# Shaping a minibinder for a CheW-like domain

The target is a CheW-like domain-containing protein from Gammaproteobacteria, and the binder is a 76-residue miniprotein.

Target sequence: MNDRKHPLTLLRDIEQRSLQNTRGLPQRAEARVRWRGIGFRIGNITLVAPLTQVHEILHYPKLTLVPGTLGWVKGLANIRGTLLPVMDLRGYLGQSVASLDTHSRIMVIQQENLNVGLLVDEVLGLKHFDPQEAVTRVKKLNEAVKPYIQGAFLQSDRTWYVFNMATLAEDPQFLQVAV

Starting binder sequence: SLSLEERARRFKQKIKEYLENNDDYDDDDDDDDDDPEGFIRRTARSFLSLSDEELKKVFQQNPLFVALLAKFAAQQ

Computed backbone of the complex, before any changes:
């Protein structure tokens, strides 16, 4: 059975309207459109954010703490002369408070309504996915993560969950920093 | 619920009070790398020069930053 409204389903619908089951051979010169994102890890969950939603990756910066904020609010950092809020994404998503290790990184997210550094357990690099690798089921994710999951890919026996930073940026729960 | 305009005015008032209460005006220390509160004070001061329309854009585009800066300033 079909069922889910993934971003890749829209792309297939557009192609289907233009082709109508054509029997002809496609031209070899047509470029393939692959989905691109930045892979990252929160605990045991492998995730991927759309490439256009990630501005840069940083090592953990010096922070100025802001007392009276929730535990996942790490503070303010001076990044090349600009103040950046830094948030512990693992802690926000309801897992144990992240401890820093050598793999921890800050993903800088710049959305129209949000400029923030997200502490993650590891950045796994640039990932490419074909539309055929999309899967429609999202199982065994805790409920705190699910609202941000836009879809998933299965590649090399690993599920990569698409984490939509725009949804995070608009969530009032993420924007509420005070105790 | 306050309008963006009223929040901008209240934000500027908090920043003014913070700067008056923390009047270490030694601004020739470009050593932001070892005085992160000095950099916060300089950033806060720059917001007082913004028009209300410019500040509304900052609120719309940077709500986490505005909230954290206002809370930091209120506690100093």

The site is a largely nonpolar surface built from the target's strands (Leu76, Leu83, Pro85, Met87, Leu114, Val116) and a helix (Phe174, Leu175). Loops border it, including the stretch from Lys62 to Thr69 and the residues Val177 and Ala178. The starting binder meets this surface mainly with its second and fourth helices.

Each mutant makes one substitution in the best design so far and is compared with that design. All structures here, and all verdicts on whether binding rises, falls or holds, come from computation rather than measurement.

## 1. L68Q

The model suggests that L68Q leaves affinity for the target far lower than before. Leu68, on the binder's fourth helix, nestles among the target's Val73, Leu76, Pro85 and Val177. With glutamine there, the binder can no longer be placed reliably. A polar amide probably pays to shed its water and finds little to hydrogen bond with among these greasy side chains. Leu68 stays.

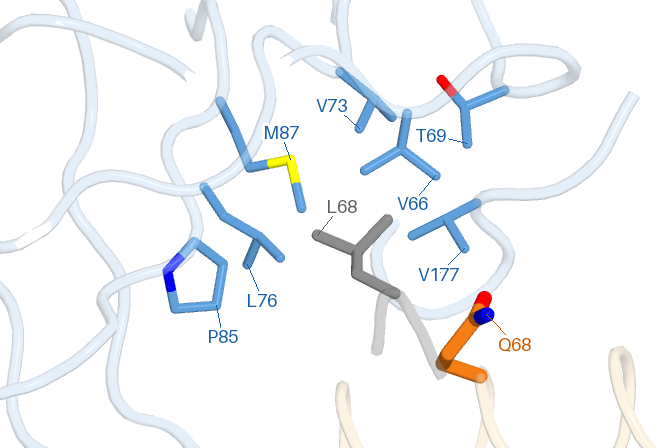
L68Q, with the mutant laid onto the earlier design's pose near target Val73, Leu76, Pro85 and Val177; the old side chain is gray, the new one orange and the target's residues blue. Dashes in these pictures mark polar contacts in a single prediction; the discussion ignores those that don't recur across predictions.

## 2. I40L

With I40L, predicted affinity worsens. Ile40, on the binder's second helix, rests against the target's Thr64 and Leu83, while the leucine mutant has no dependable docked position. The two side chains are equally large and both nonpolar, so shape may be the issue: isoleucine branches right next to the backbone, and leucine one carbon further out. The design keeps Ile40.

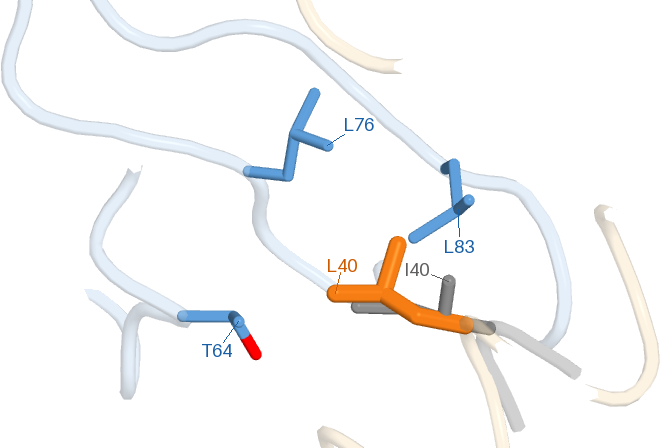
I40L beside target Thr64, Leu76 and Leu83.

## 3. P63N

P63N lowers computed affinity relative to the best design so far. The binder's Pro63 sits at the start of the fourth helix and leans on the target's Asn113. With asparagine, the arrangement of the complex becomes uncertain. Proline offers a small nonpolar surface and restricts the backbone, which may help set up the helix that follows. Pro63 is retained.

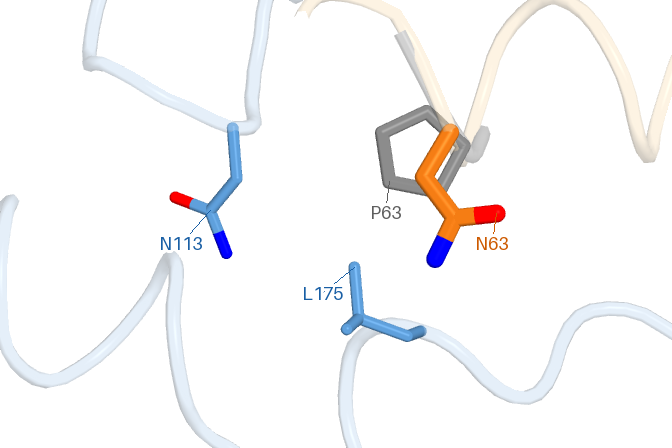
P63N with target Asn113 and Leu175.

## 4. Q61E

Once Q61E is introduced, the binder is predicted to hold neither more tightly nor more weakly. Gln61, on the binder's third helix, forms a backbone-to-backbone hydrogen bond with the target's Leu114. Glu61 only grazes the target from Glu112 to Asn115, and that bond is no longer seen. Neither its loss nor the added negative charge seems to cost much. The substitution is not carried forward.

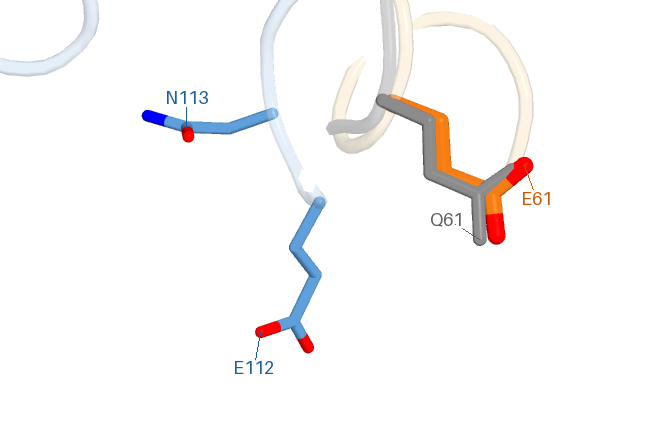
Q61E next to target Glu112 and Asn113.

## 5. F72Y

According to the model, F72Y leaves affinity higher than before. The binder's Phe72, on the fourth helix, lies against the target's Thr64 and Val66, and tyrosine keeps the same partners. The contacts therefore don't explain the gain, though a ring tipped with a hydroxyl may suit this partly polar edge of the site. This mutant becomes the best design so far.

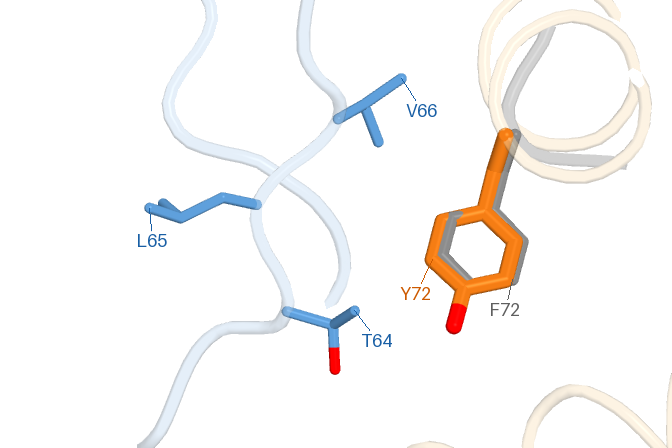
F72Y against target Thr64, Leu65 and Val66.

## 6. Q61K

Predicted affinity is maintained with Q61K. Like glutamine, lysine at binder position 61 makes the backbone hydrogen bond to the target's Leu114, an interaction that needs no side-chain atoms. Neutral, negative and positive residues have now fared alike here, which suggests that the target is largely indifferent to this side chain's charge. Gln61 remains.

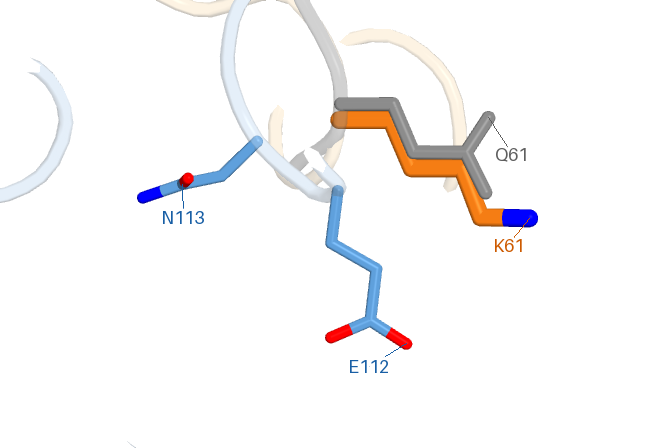
Q61K next to target Glu112 and Asn113.

## 7. P36V

P36V sharply diminishes modelled affinity compared with the best design so far. Pro36, at the start of the binder's second helix, only brushes the target's Thr64, yet the valine mutant yields no trustworthy complex. So light a contact hardly accounts for the drop. Proline favors the first turn of a helix, and it may help position the binder's Phe39 and Ile40 over the target's Leu83. Pro36 stays.

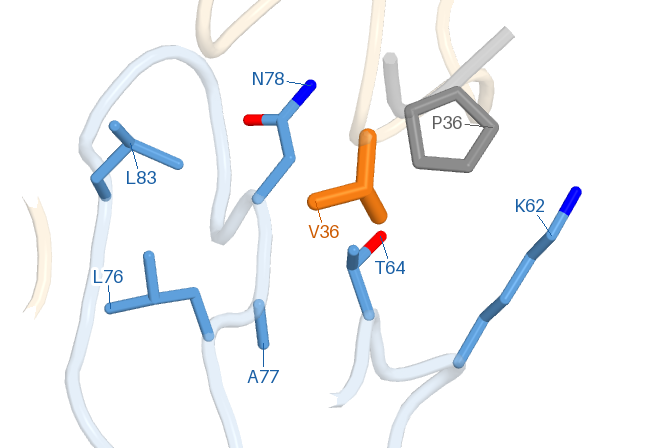
P36V near target Lys62, Thr64, Asn78 and Leu83.

## 8. Y72V

With Y72V in place, the design is expected to be a much weaker binder. The binder's Tyr72 covers the target's Thr64 and Val66, whereas with valine the model cannot settle on how the proteins meet. Valine is probably too short to reach across to this loop, and its branching near the backbone makes it a poorer fit for a helix. Tyr72 is kept.

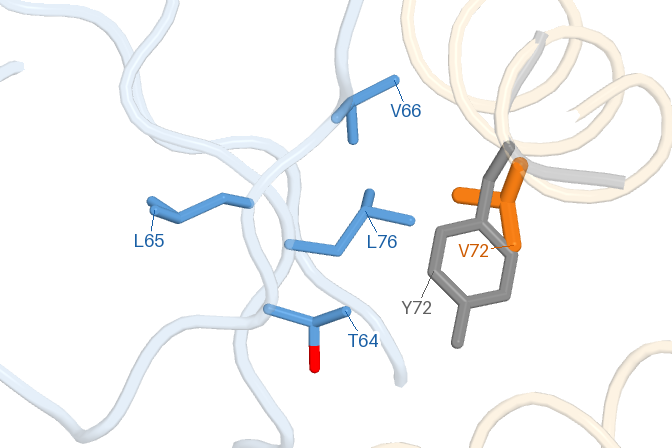
Y72V with target Thr64, Val66 and Leu76.

## 9. S51T

The model suggests that S51T leaves affinity where it was. Ser51 lies in a binder loop and has no consistent contact with the target, and the same goes for threonine. The extra methyl group evidently has nothing on the target to press against. The design continues with Ser51.

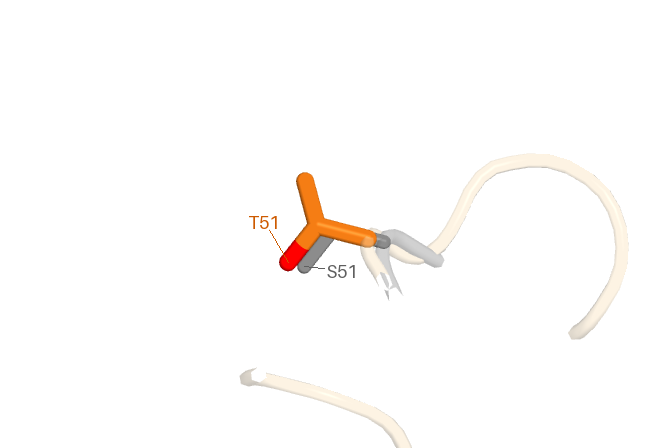
S51T, with no target residue close enough to be drawn.

## 10. K71L

With K71L, predicted affinity improves. Lys71, on the binder's fourth helix, stretches along the target's Val66, Gly68, Thr69 and Ala178, while leucine touches only Ala178. The gain thus comes with a smaller footprint. Lysine had no salt bridge here, so the benefit may lie in replacing an unpaired charge with a nonpolar side chain that sits well in a helix. Leu71 joins Tyr72 in the best design so far.

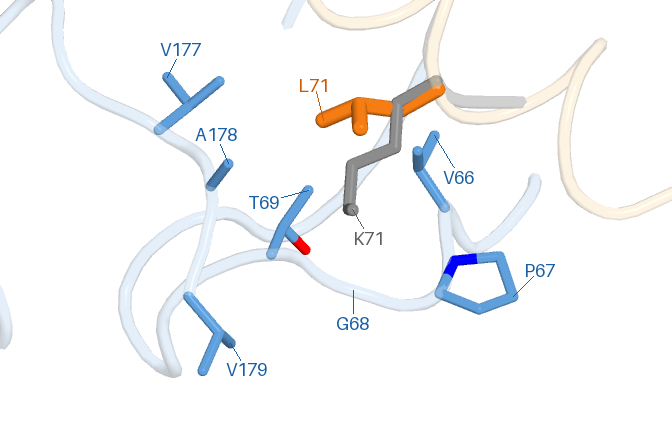
K71L among target Val66, Gly68, Thr69 and Ala178.

## 11. F65L

F65L raises computed affinity above that of the best design so far. At position 65 of the binder's fourth helix, phenylalanine and leucine both sit against the target's Leu83 and Pro85. Unchanged partners leave the reason open, but a smaller aliphatic side chain may fit this surface more comfortably than a rigid ring. Leu65 is carried forward with Leu71 and Tyr72.

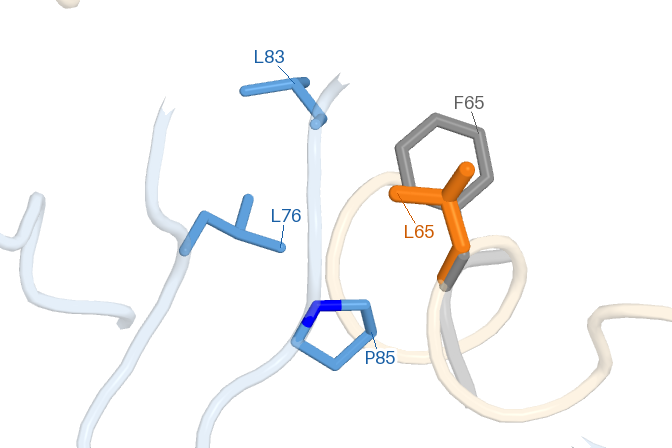
F65L over target Leu76, Leu83 and Pro85.

## 12. L71I

Introducing L71I makes the binder neither tighter nor weaker in the prediction. Where the binder's Leu71 meets only the target's Ala178, isoleucine also reaches Val66 and Thr69. Meanwhile, the binder's Leu68 loses a contact it had with Val66, so gain and loss may cancel. Either nonpolar isomer appears to serve, and Leu71 stays.

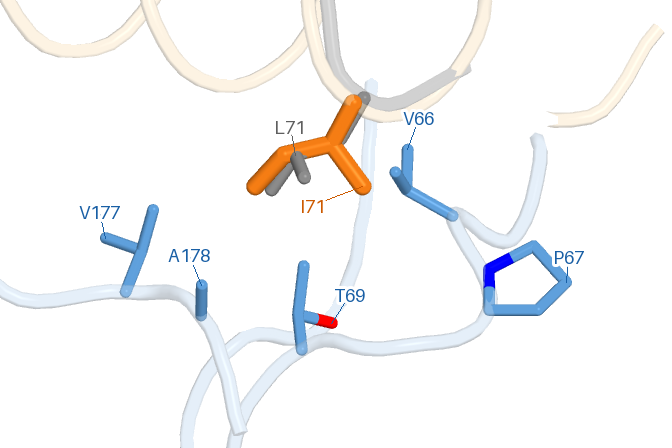
L71I with target Val66, Thr69 and Ala178.

## 13. D35S

The model indicates that D35S leaves affinity about the same. Asp35 ends the acidic loop leading into the binder's second helix, and neither it nor serine engages the target in a lasting way. This particular negative charge seems dispensable, but removing it brings no advantage. Asp35 remains.

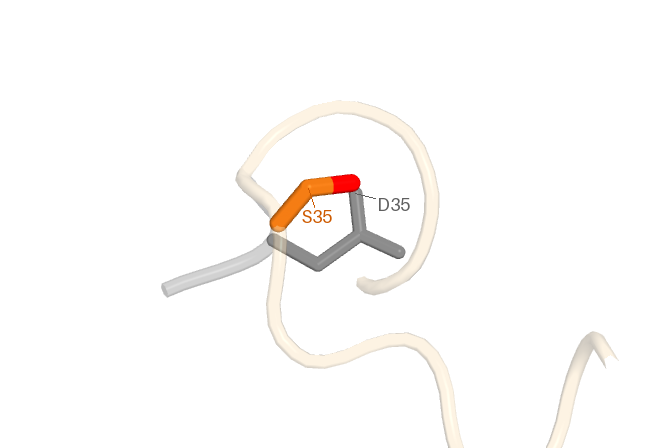
D35S, with no target residue near enough to show.

## 14. Q13R

Predicted affinity holds steady with Q13R. Position 13 is on the binder's first helix, away from the interface, and neither glutamine nor arginine keeps up any contact with the target. The new positive charge has no partner there, which probably explains the lack of effect. Gln13 is kept.

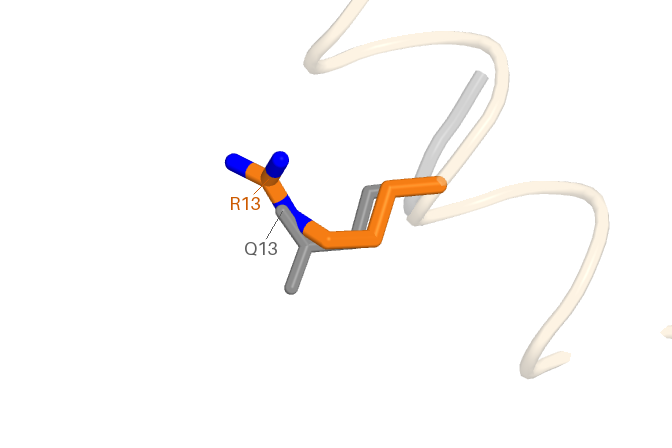
Q13R, with no target residue within drawing range.

## 15. N62Q

N62Q retains the modelled affinity of the best design so far. The binder's Asn62, in the short link between its third and fourth helices, just skims the target's Asn115. Glutamine carries the same amide one carbon further out and touches Asn115 just as lightly, so the extra reach appears to buy nothing. Asn62 stays.

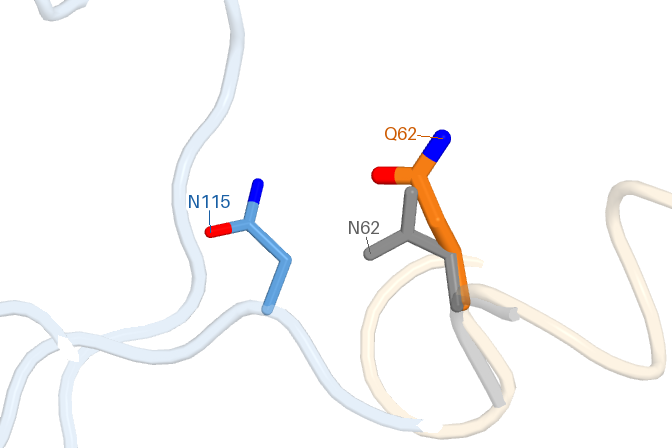
N62Q beside target Asn115.

## 16. Y72K

With Y72K, the binder is expected to be neither stronger nor weaker. The binder's Tyr72 lies firmly against the target's Thr64 and Val66, while lysine makes only glancing contact with Thr64, Leu65 and Val66. The binder's Gln75 also loses its hydrogen bond to the backbone of the target's Pro67.

These contacts don't explain why the prediction holds up. Lysine is longer and more at home in a helix than valine, which may matter, although valine was tested before Leu65 and Leu71 arrived. Tyr72 is retained.

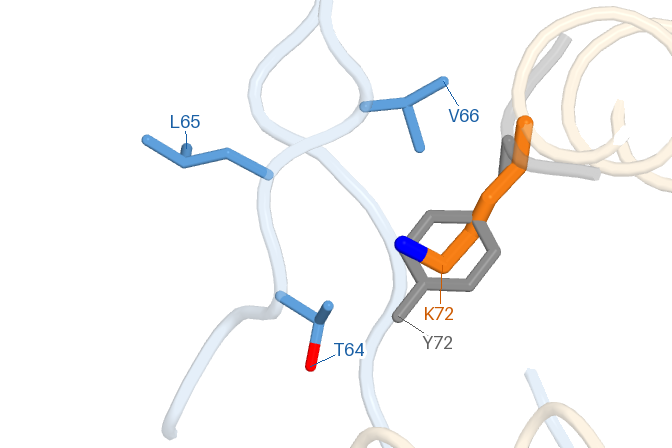
Y72K alongside target Thr64, Leu65 and Val66.

## 17. A67S

The model suggests that A67S leaves affinity essentially unchanged. Ala67, on the binder's fourth helix, makes only faint contact with the target's Val177, as does serine. A small polar group seems acceptable at this fringe position, though it adds no new interaction. The design keeps Ala67.

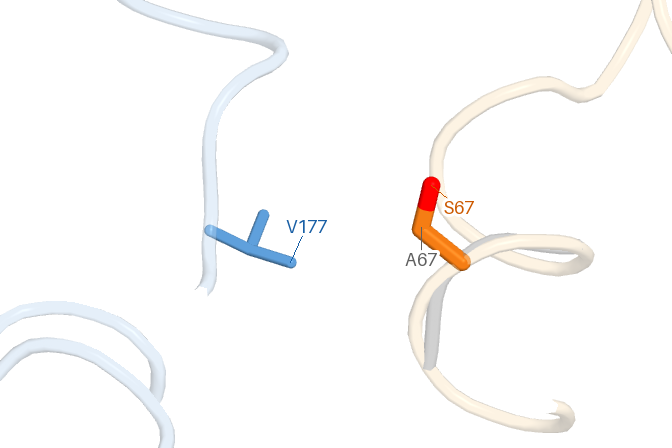
A67S near target Val177.

## The final design

The best design overall carries F65L/K71L/F72Y, all on the fourth helix. It is predicted to bind far better than the starting design, and its interface is modelled with confidence.

Final binder sequence: SLSLEERARRFKQKIKEYLENNDDYDDDDDDDDDDPEGFIRRTARSFLSLSDEELKKVFQQNPLLVALLALYAAQQ

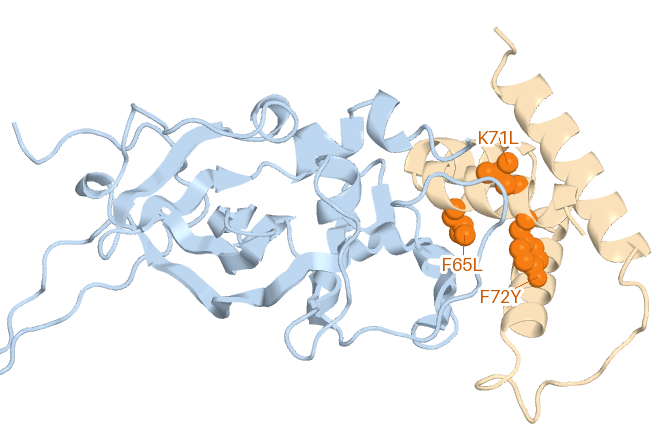
The whole final complex, with the target in pale blue, the binder in pale orange and the side chains that differ from the start as orange spheres.

## What this target wants

The predictions favor a nonpolar helical face laid across the target's strands. The binder's Leu64, never varied here, nestles among the target's Pro85, Met87, Leu114, Val116, Phe174 and Leu175. The binder's Leu68 meets target Val66, Val73, Leu76, Pro85 and Val177. At binder position 65, leucine is preferred to phenylalanine against target Leu83 and Pro85.

Toward the rim, binder position 71 does well with leucine or isoleucine beside the target's Ala178. Position 72 appears to need a large or long side chain by target Thr64 and Val66: tyrosine improves on phenylalanine, and lysine is tolerated.

On the binder's second helix, Phe39, Ile40 and Thr43 gather around the target's Leu83. Polar links line the edges, from binder Asp34 to target Lys62 as a salt bridge, and from binder Gln61 and Gln75 to the backbone of target Leu114 and Pro67, respectively. Those two hydrogen bonds each vanish in a mutant without a clear predicted penalty.

The predictions argue against a polar side chain such as glutamine at binder position 68, valine at 72, leucine at 40, and the replacements tried for the helix-starting Pro36 and Pro63. The substitutions tested at binder positions 13, 35, 51, 61, 62 and 67 make little computed difference, so these look like the places with room to vary.